# Reading a nanobody interface with an archaeal SIS domain protein

The target is an SIS domain-containing protein from Archaea.

Target sequence: MGKALVATLGAGRGTWGHVARLIATEEWDSILLVSNEWAKEKFAPAKGVEWILLNNRAGFDIIKDTIKEKLPKGEIAISMASGAGKEHMALIAALNETKRTYTIVTLTKNGIKYY

Starting nanobody, numbered sequentially along the chain: EVQLVESGGGVVQPGGSLRLSCAASGFIFSDLYLYWYRQAAGIERELIASIYDDGFKVYVDSVKGRFTISRDNSENTMYLQMNSLRAEDTGLYYCAAIPVKGDDRNMYWGQGTLVTVSS

Backbone model:
Amino acid sequence: MGKALVATLGAGRGTWGHVARLIATEEWDSILLVSNEWAKEKFAPAKGVEWILLNNRAGFDIIKDTIKEKLPKGEIAISMASGAGKEHMALIAALNETKRTYTIVTLTKNGIKYY
Amino acid sequence: EVQLVESGGGVVQPGGSLRLSCAASGFIFSDLYLYWYRQAAGIERELIASIYDDGFKVYVDSVKGRFTISRDNSENTMYLQMNSLRAEDTGLYYCAAIPVKGDDRNMYWGQGTLVTVSS
Repeated sequence: MGKALVATLGAGRGTWGHVARLIATEEWDSILLVSNEWAKEKFAPAKGVEWILLNNRAGFDIIKDTIKEKLPKGEIAISMASGAGKEHMALIAALNETKRTYTIVTLTKNGIKYY
Repeated sequence: EVQLVESGGGVVQPGGSLRLSCAASGFIFSDLYLYWYRQAAGIERELIASIYDDGFKVYVDSVKGRFTISRDNSENTMYLQMNSLRAEDTGLYYCAAIPVKGDDRNMYWGQGTLVTVSS
């Protein structure tokens, strides 16, 4: 049983460095990015990641259900530093409906922190 | 006009070192995410190192400990110091950049500089 990162990654590139640092700084058993095809083509993670690729027309329930199907086993840390409200809400809904516990992971001036 | 120009490639023996440079023009350099990619013959271009606008560096496992990416914002130049070179490091090395801010969503590429590691 290990620790997994589930993170949204959106079009706002100012947050990509935050996500890249989270990926690089911790030992993750798996990494799931809720994102889109454009970001996949441009975002360059140093480690292998799994992608959920959404188009801008995807409805809330489709996003939520897709996340539910791909949620990793074990402990989940989430980051919503990148992305928009729709996929943020869909991620939380997916976790709630599957009754998965999770922590929030972020970068602070004192390093990586979990809440 | 925006431009990225790589230099510093060449032929080197296994175990040797090279330093690549990427000079940028037409950008606000301090607002760029910067990358080094390489492409061996018959293989897709692969990321090898990234340096973010705040100086944070990321490396793929195959170069970690041997290569060092850096940036000098006063010279509008990114560098890749390559040590302990191996035959599998042979390839065309590209710098790339993405502006952090604004509506410009393009990834910009240089033309590449060739590194050949041969015994």

All structures and changes in binding described here are computed, and none has been measured.

## Around target R13 to W16

What does V100F do in the binder's CDR3?

Prediction: The modelled interaction gets stronger. V100 only grazes target R13 and G14, whereas F100 rests against both and forms a backbone-to-backbone hydrogen bond with R13. Binder Y33 also moves its hydrogen bonding from target R13 to the backbone of T15 and W16, so the gain may extend beyond the new ring. This variant becomes the parent sequence.

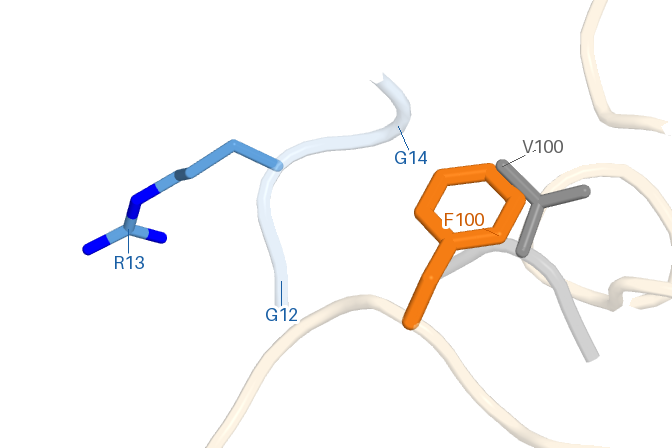
V100F beside target G12, R13 and G14, with the old side chain gray, the new one orange and target residues blue. Each close-up shows one of several predicted models, with close polar atoms joined by dashes; only those that persist from model to model count as bonds in the text.

How does Y33F+F56D+R105M, spanning all three CDRs, compare with the parent?

Prediction: It ranks far lower, and no reliable binding pose emerges. In the parent, Y33 hydrogen-bonds to the backbone of target T15 and W16, F56 covers target A20, R21 and A24, and R105 meets target A11 and W38. Losing the tyrosine hydroxyl or trading a ring for a charge could matter, but the effects cannot be separated.

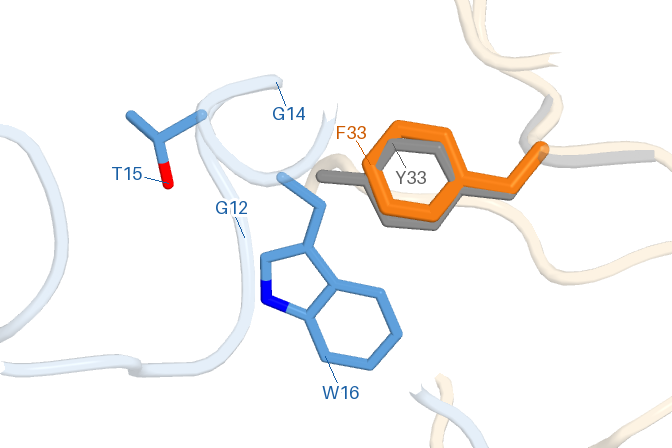
Y33F overlaid on the parent's pose, near target G14, T15 and W16.

What follows from Y33R+Y52I+F56M in CDR1 and CDR2?

Prediction: These substitutions are predicted to destabilize the complex greatly, leaving the binder's placement uncertain. Each removes an aromatic ring, including that of Y52, which lies against target W16, G17, A20 and F43 and hydrogen-bonds to the A44 backbone. The replacements may be unable to supply such broad, flat surfaces.

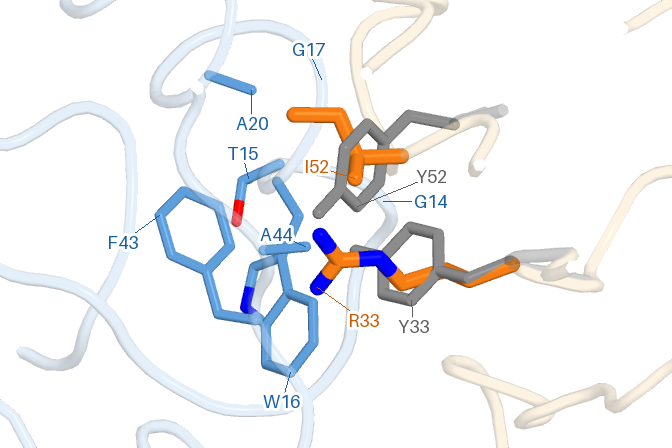
Y33R and Y52I superimposed on the parent's pose, with target W16, G17, A20, F43 and A44.

Does I98L, which moves a side-chain branch in CDR3, matter?

Prediction: It is predicted to boost binding. Leucine keeps isoleucine's contacts with target W38 and K42 and also reaches W16, suggesting that its shape better suits this aromatic patch. L98 joins F100 in the parent sequence.

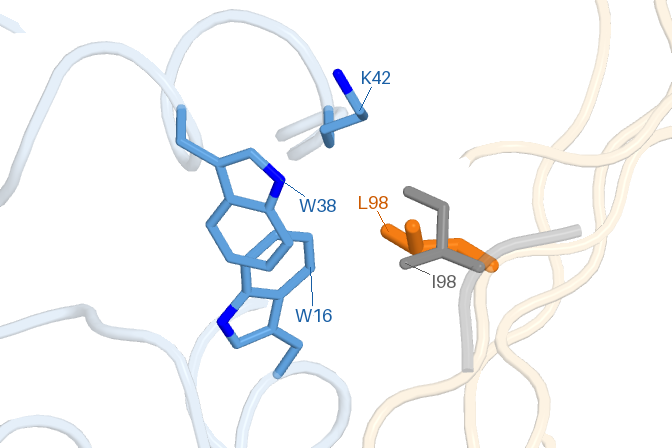
I98L among target W16, W38 and K42.

What is the effect of Y33I alone in CDR1?

Prediction: The variant is inferior by the score. Isoleucine still touches target W16 but loses G14 and has no hydroxyl to bond with the T15 and W16 backbone. A new salt bridge between binder D31 and target R13 apparently does not compensate.

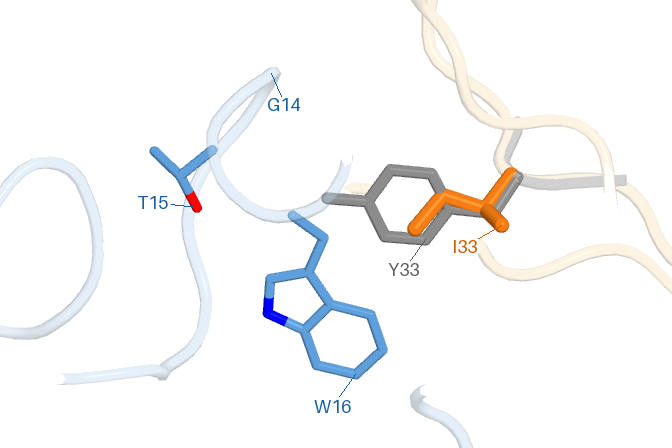
Y33I next to target G14, T15 and W16.

How does F56D+K101D+R105M, in CDR2 and CDR3, fare?

Prediction: The modelled interaction gets much weaker, with no dependable pose. K101 has no persistent target contact in the parent, while F56 and R105 both sit in the interface. A short, charged aspartate seems ill-suited to covering target A20 and A24, though this variant does not isolate it.

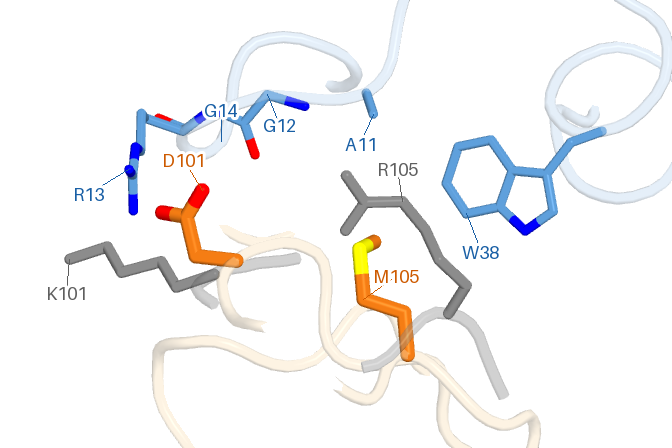
R105M and K101D placed on the parent's pose, near target A11, R13 and W38.

What happens with Y33I+D54G+F100V, a substitution in each CDR?

Prediction: The combination ranks higher and becomes the parent sequence. I33 keeps contact with target W16, G54 gives up the aspartate's salt bridge to target R21, and V100 lies against target R13 and G14. Binder L98 now reaches R13, and the backbones of binder P99 and G102 hydrogen-bond to it.

A better fit of CDR3 around that arginine may explain the gain, but no single substitution can take the credit. Y33I alone ranks lower and F100V reverses an earlier gain, so their effects may depend on the surrounding sequence.

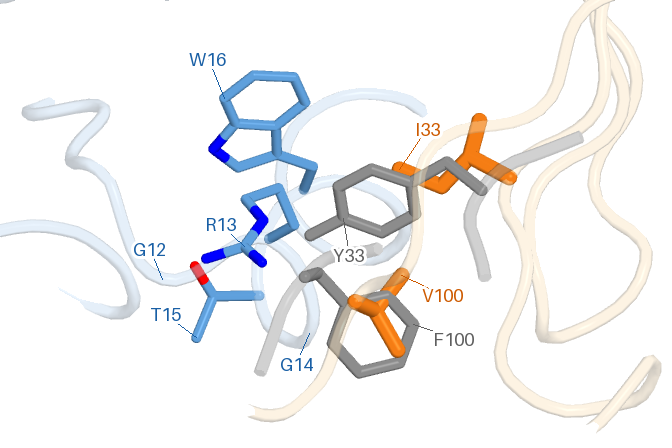
Y33I and F100V along target G12 to W16.

## Around target W38 and K42

What does an aromatic ring, introduced by L98F, do in CDR3?

Prediction: It is predicted to diminish binding sharply. Phenylalanine retains leucine's contacts with target R13, W16 and K42 and adds W38, so the contacts do not explain the result. The ring may be too bulky to fit comfortably.

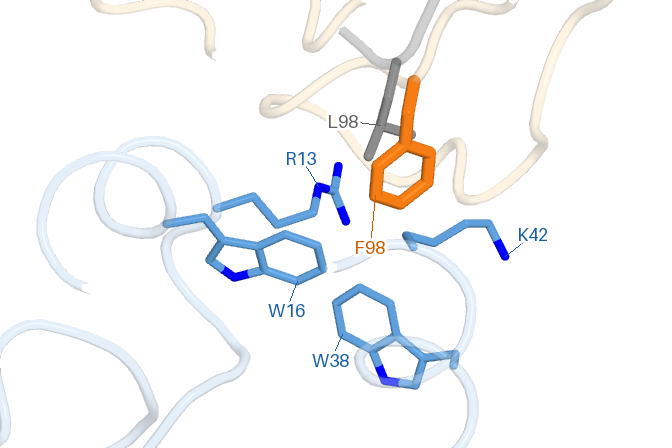
L98F surrounded by target R13, W16, W38 and K42.

How does the charge-preserving CDR3 substitution R105K compare?

Prediction: The ranking is essentially unchanged, and the parent keeps R105. Both side chains lean on target W38. Lysine avoids the close approach to positively charged target R13, but with no evident benefit.

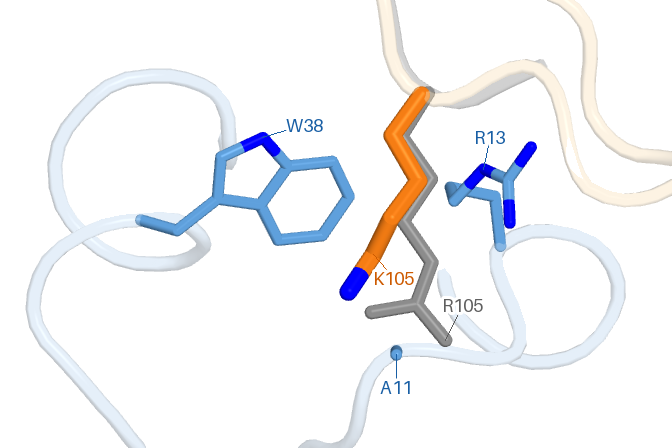
R105K near target A11, R13 and W38.

What comes of F56E+V100Y+M107W in CDR2 and CDR3?

Prediction: This variant is far inferior by the score. The binder shifts, and E56 meets target G17 instead of A20, R21 and A24. Y100 keeps target R13 but loses G14, while W107 stays on target K42. Binder Y35 and Y52 lose their hydrogen bonds to the target backbone, suggesting that the added charge and bulk disturb the wider interface.

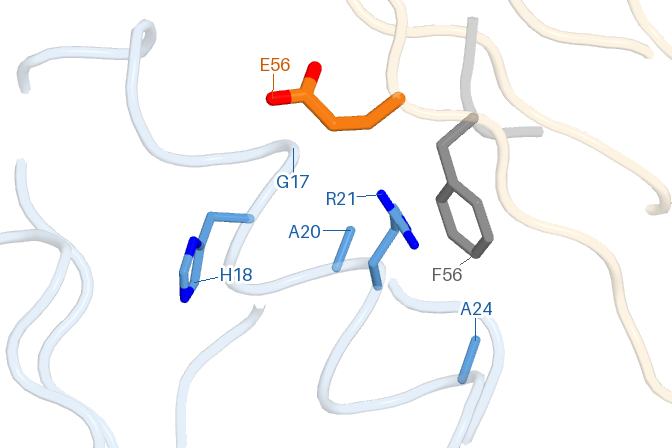
F56E with target G17, A20, R21 and A24.

What if CDR3 takes on a negative charge through L98D?

Prediction: A large destabilization is predicted, and the binder cannot be placed with confidence. Leucine sits among target R13, W16 and K42. Although aspartate might seem to complement the positive charges, the site probably needs a nonpolar partner for the tryptophan ring and the carbon chains of arginine and lysine.

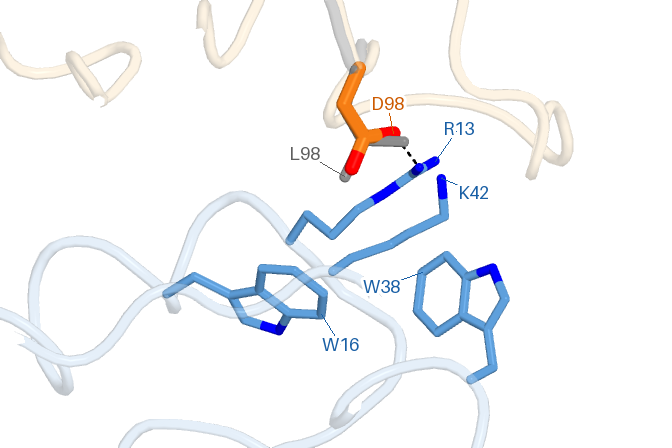
L98D amid target R13, W16, W38 and K42.

How does the complex respond to Y35L in CDR1?

Prediction: The modelled interaction gets far weaker. Tyrosine hydrogen-bonds to the backbone of target K42, a residue that leucine hardly reaches. Both the length and the hydroxyl of tyrosine are likely to matter here.

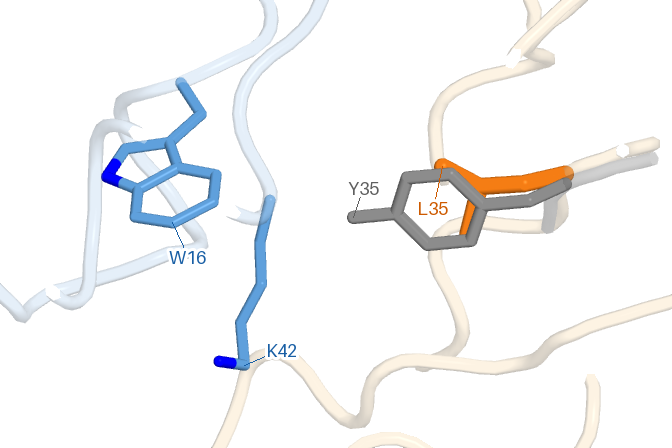
Y35L beside target W16 and K42.

## The CDR3 loop and the CDR2 face

Where does V100Q+K101W+D104E, all within CDR3, rank?

Prediction: It falls far below the parent and yields no trustworthy pose. In the parent, V100 touches target R13 and G14, K101 brushes R13, and the D104 backbone hydrogen-bonds to it. Glutamate has the same backbone atoms, so the combined substitutions may act by reshaping the loop.

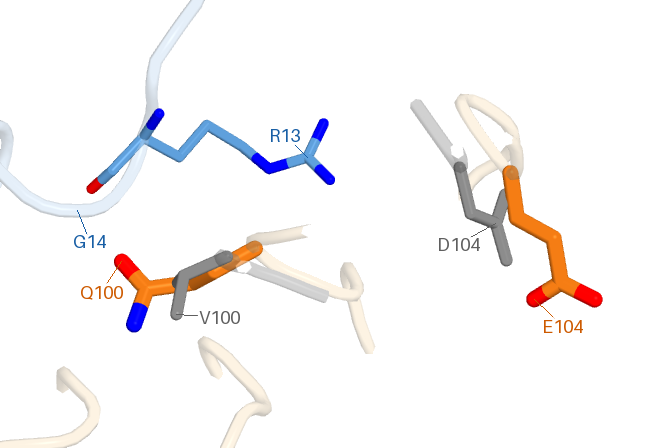
V100Q and D104E near target R13 and G14.

What is expected of Y52T+F56R+K101I in CDR2 and CDR3?

Prediction: Binding is expected to diminish greatly, and the pose is uncertain. The Y52 and F56 rings, which cover the target helix around A20, are both gone. Threonine may be too short, and arginine may repel target R21, but K101I could also contribute.

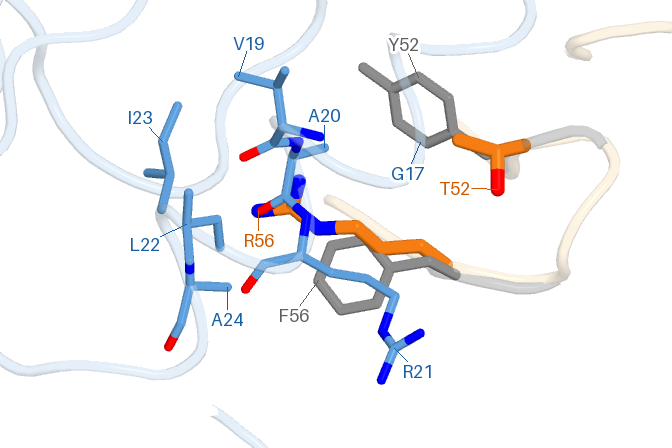
Y52T and F56R laid over the parent's pose, along target G17, A20, R21 and A24.

What does V58G do in CDR2?

Prediction: The variant ranks much lower. Valine nestles against target A44 and A46, while glycine makes no lasting contact. Lost nonpolar packing is the likely cause, perhaps together with a more flexible backbone.

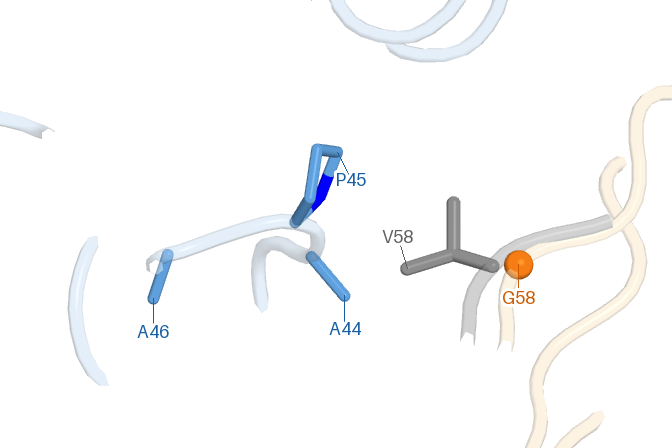
V58G opposite target A44, P45 and A46.

How does F56E behave on its own in CDR2?

Prediction: The modelled interaction gets weaker. Glutamate still touches target R21 but loses A20 and A24, and binder V100 loses target G14. An opposite charge near R21 appears not to replace the ring's coverage of the helix.

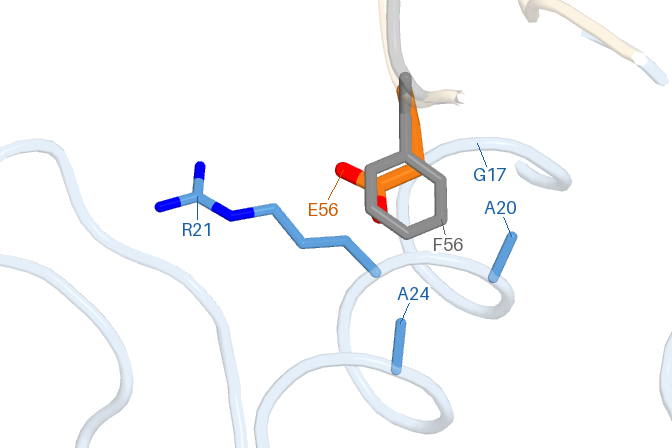
F56E facing target G17, A20, R21 and A24.

## The interface as a whole

The best design comes from the Y33I+D54G+F100V variant, which also inherits L98. It differs from the start by Y33I+D54G+I98L, ranks far higher, and has a confidently predicted interface.

Best sequence: EVQLVESGGGVVQPGGSLRLSCAASGFIFSDLILYWYRQAAGIERELIASIYDGGFKVYVDSVKGRFTISRDNSENTMYLQMNSLRAEDTGLYYCAALPVKGDDRNMYWGQGTLVTVSS

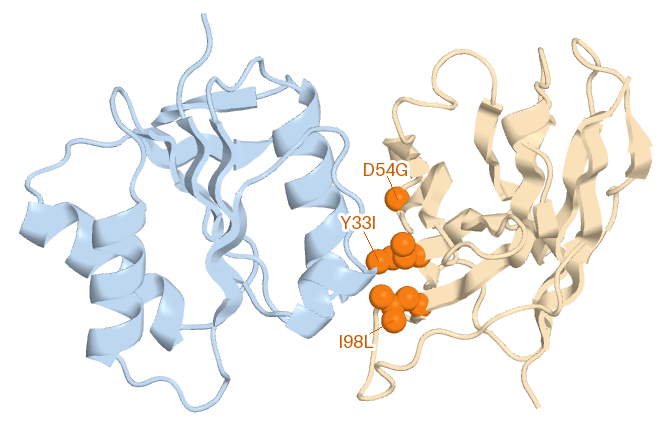
The whole complex, with the target pale blue, the binder pale orange and side chains that differ from the start as orange spheres.

The predictions favor a medium-sized nonpolar residue at binder position 98, against target R13, W16 and K42, where leucine outranks isoleucine, phenylalanine and aspartate. Single substitutions also support Y35 for its hydrogen bond to the target K42 backbone, F56 for covering target A20, R21 and A24, and V58 for packing against target A44 and A46. Aromatic Y52 appears central too, though it is only changed in combinations.

In the favored CDR3, the backbones of P99, G102 and D104 hold target R13, with V100 alongside, while either arginine or lysine at 105 can rest on target W38. I33 and G54 are supported only together with V100.

The predictions argue against a ring or a negative charge at 98, an acidic residue at 56, leucine at 35, glycine at 58, and removing several interface rings at once.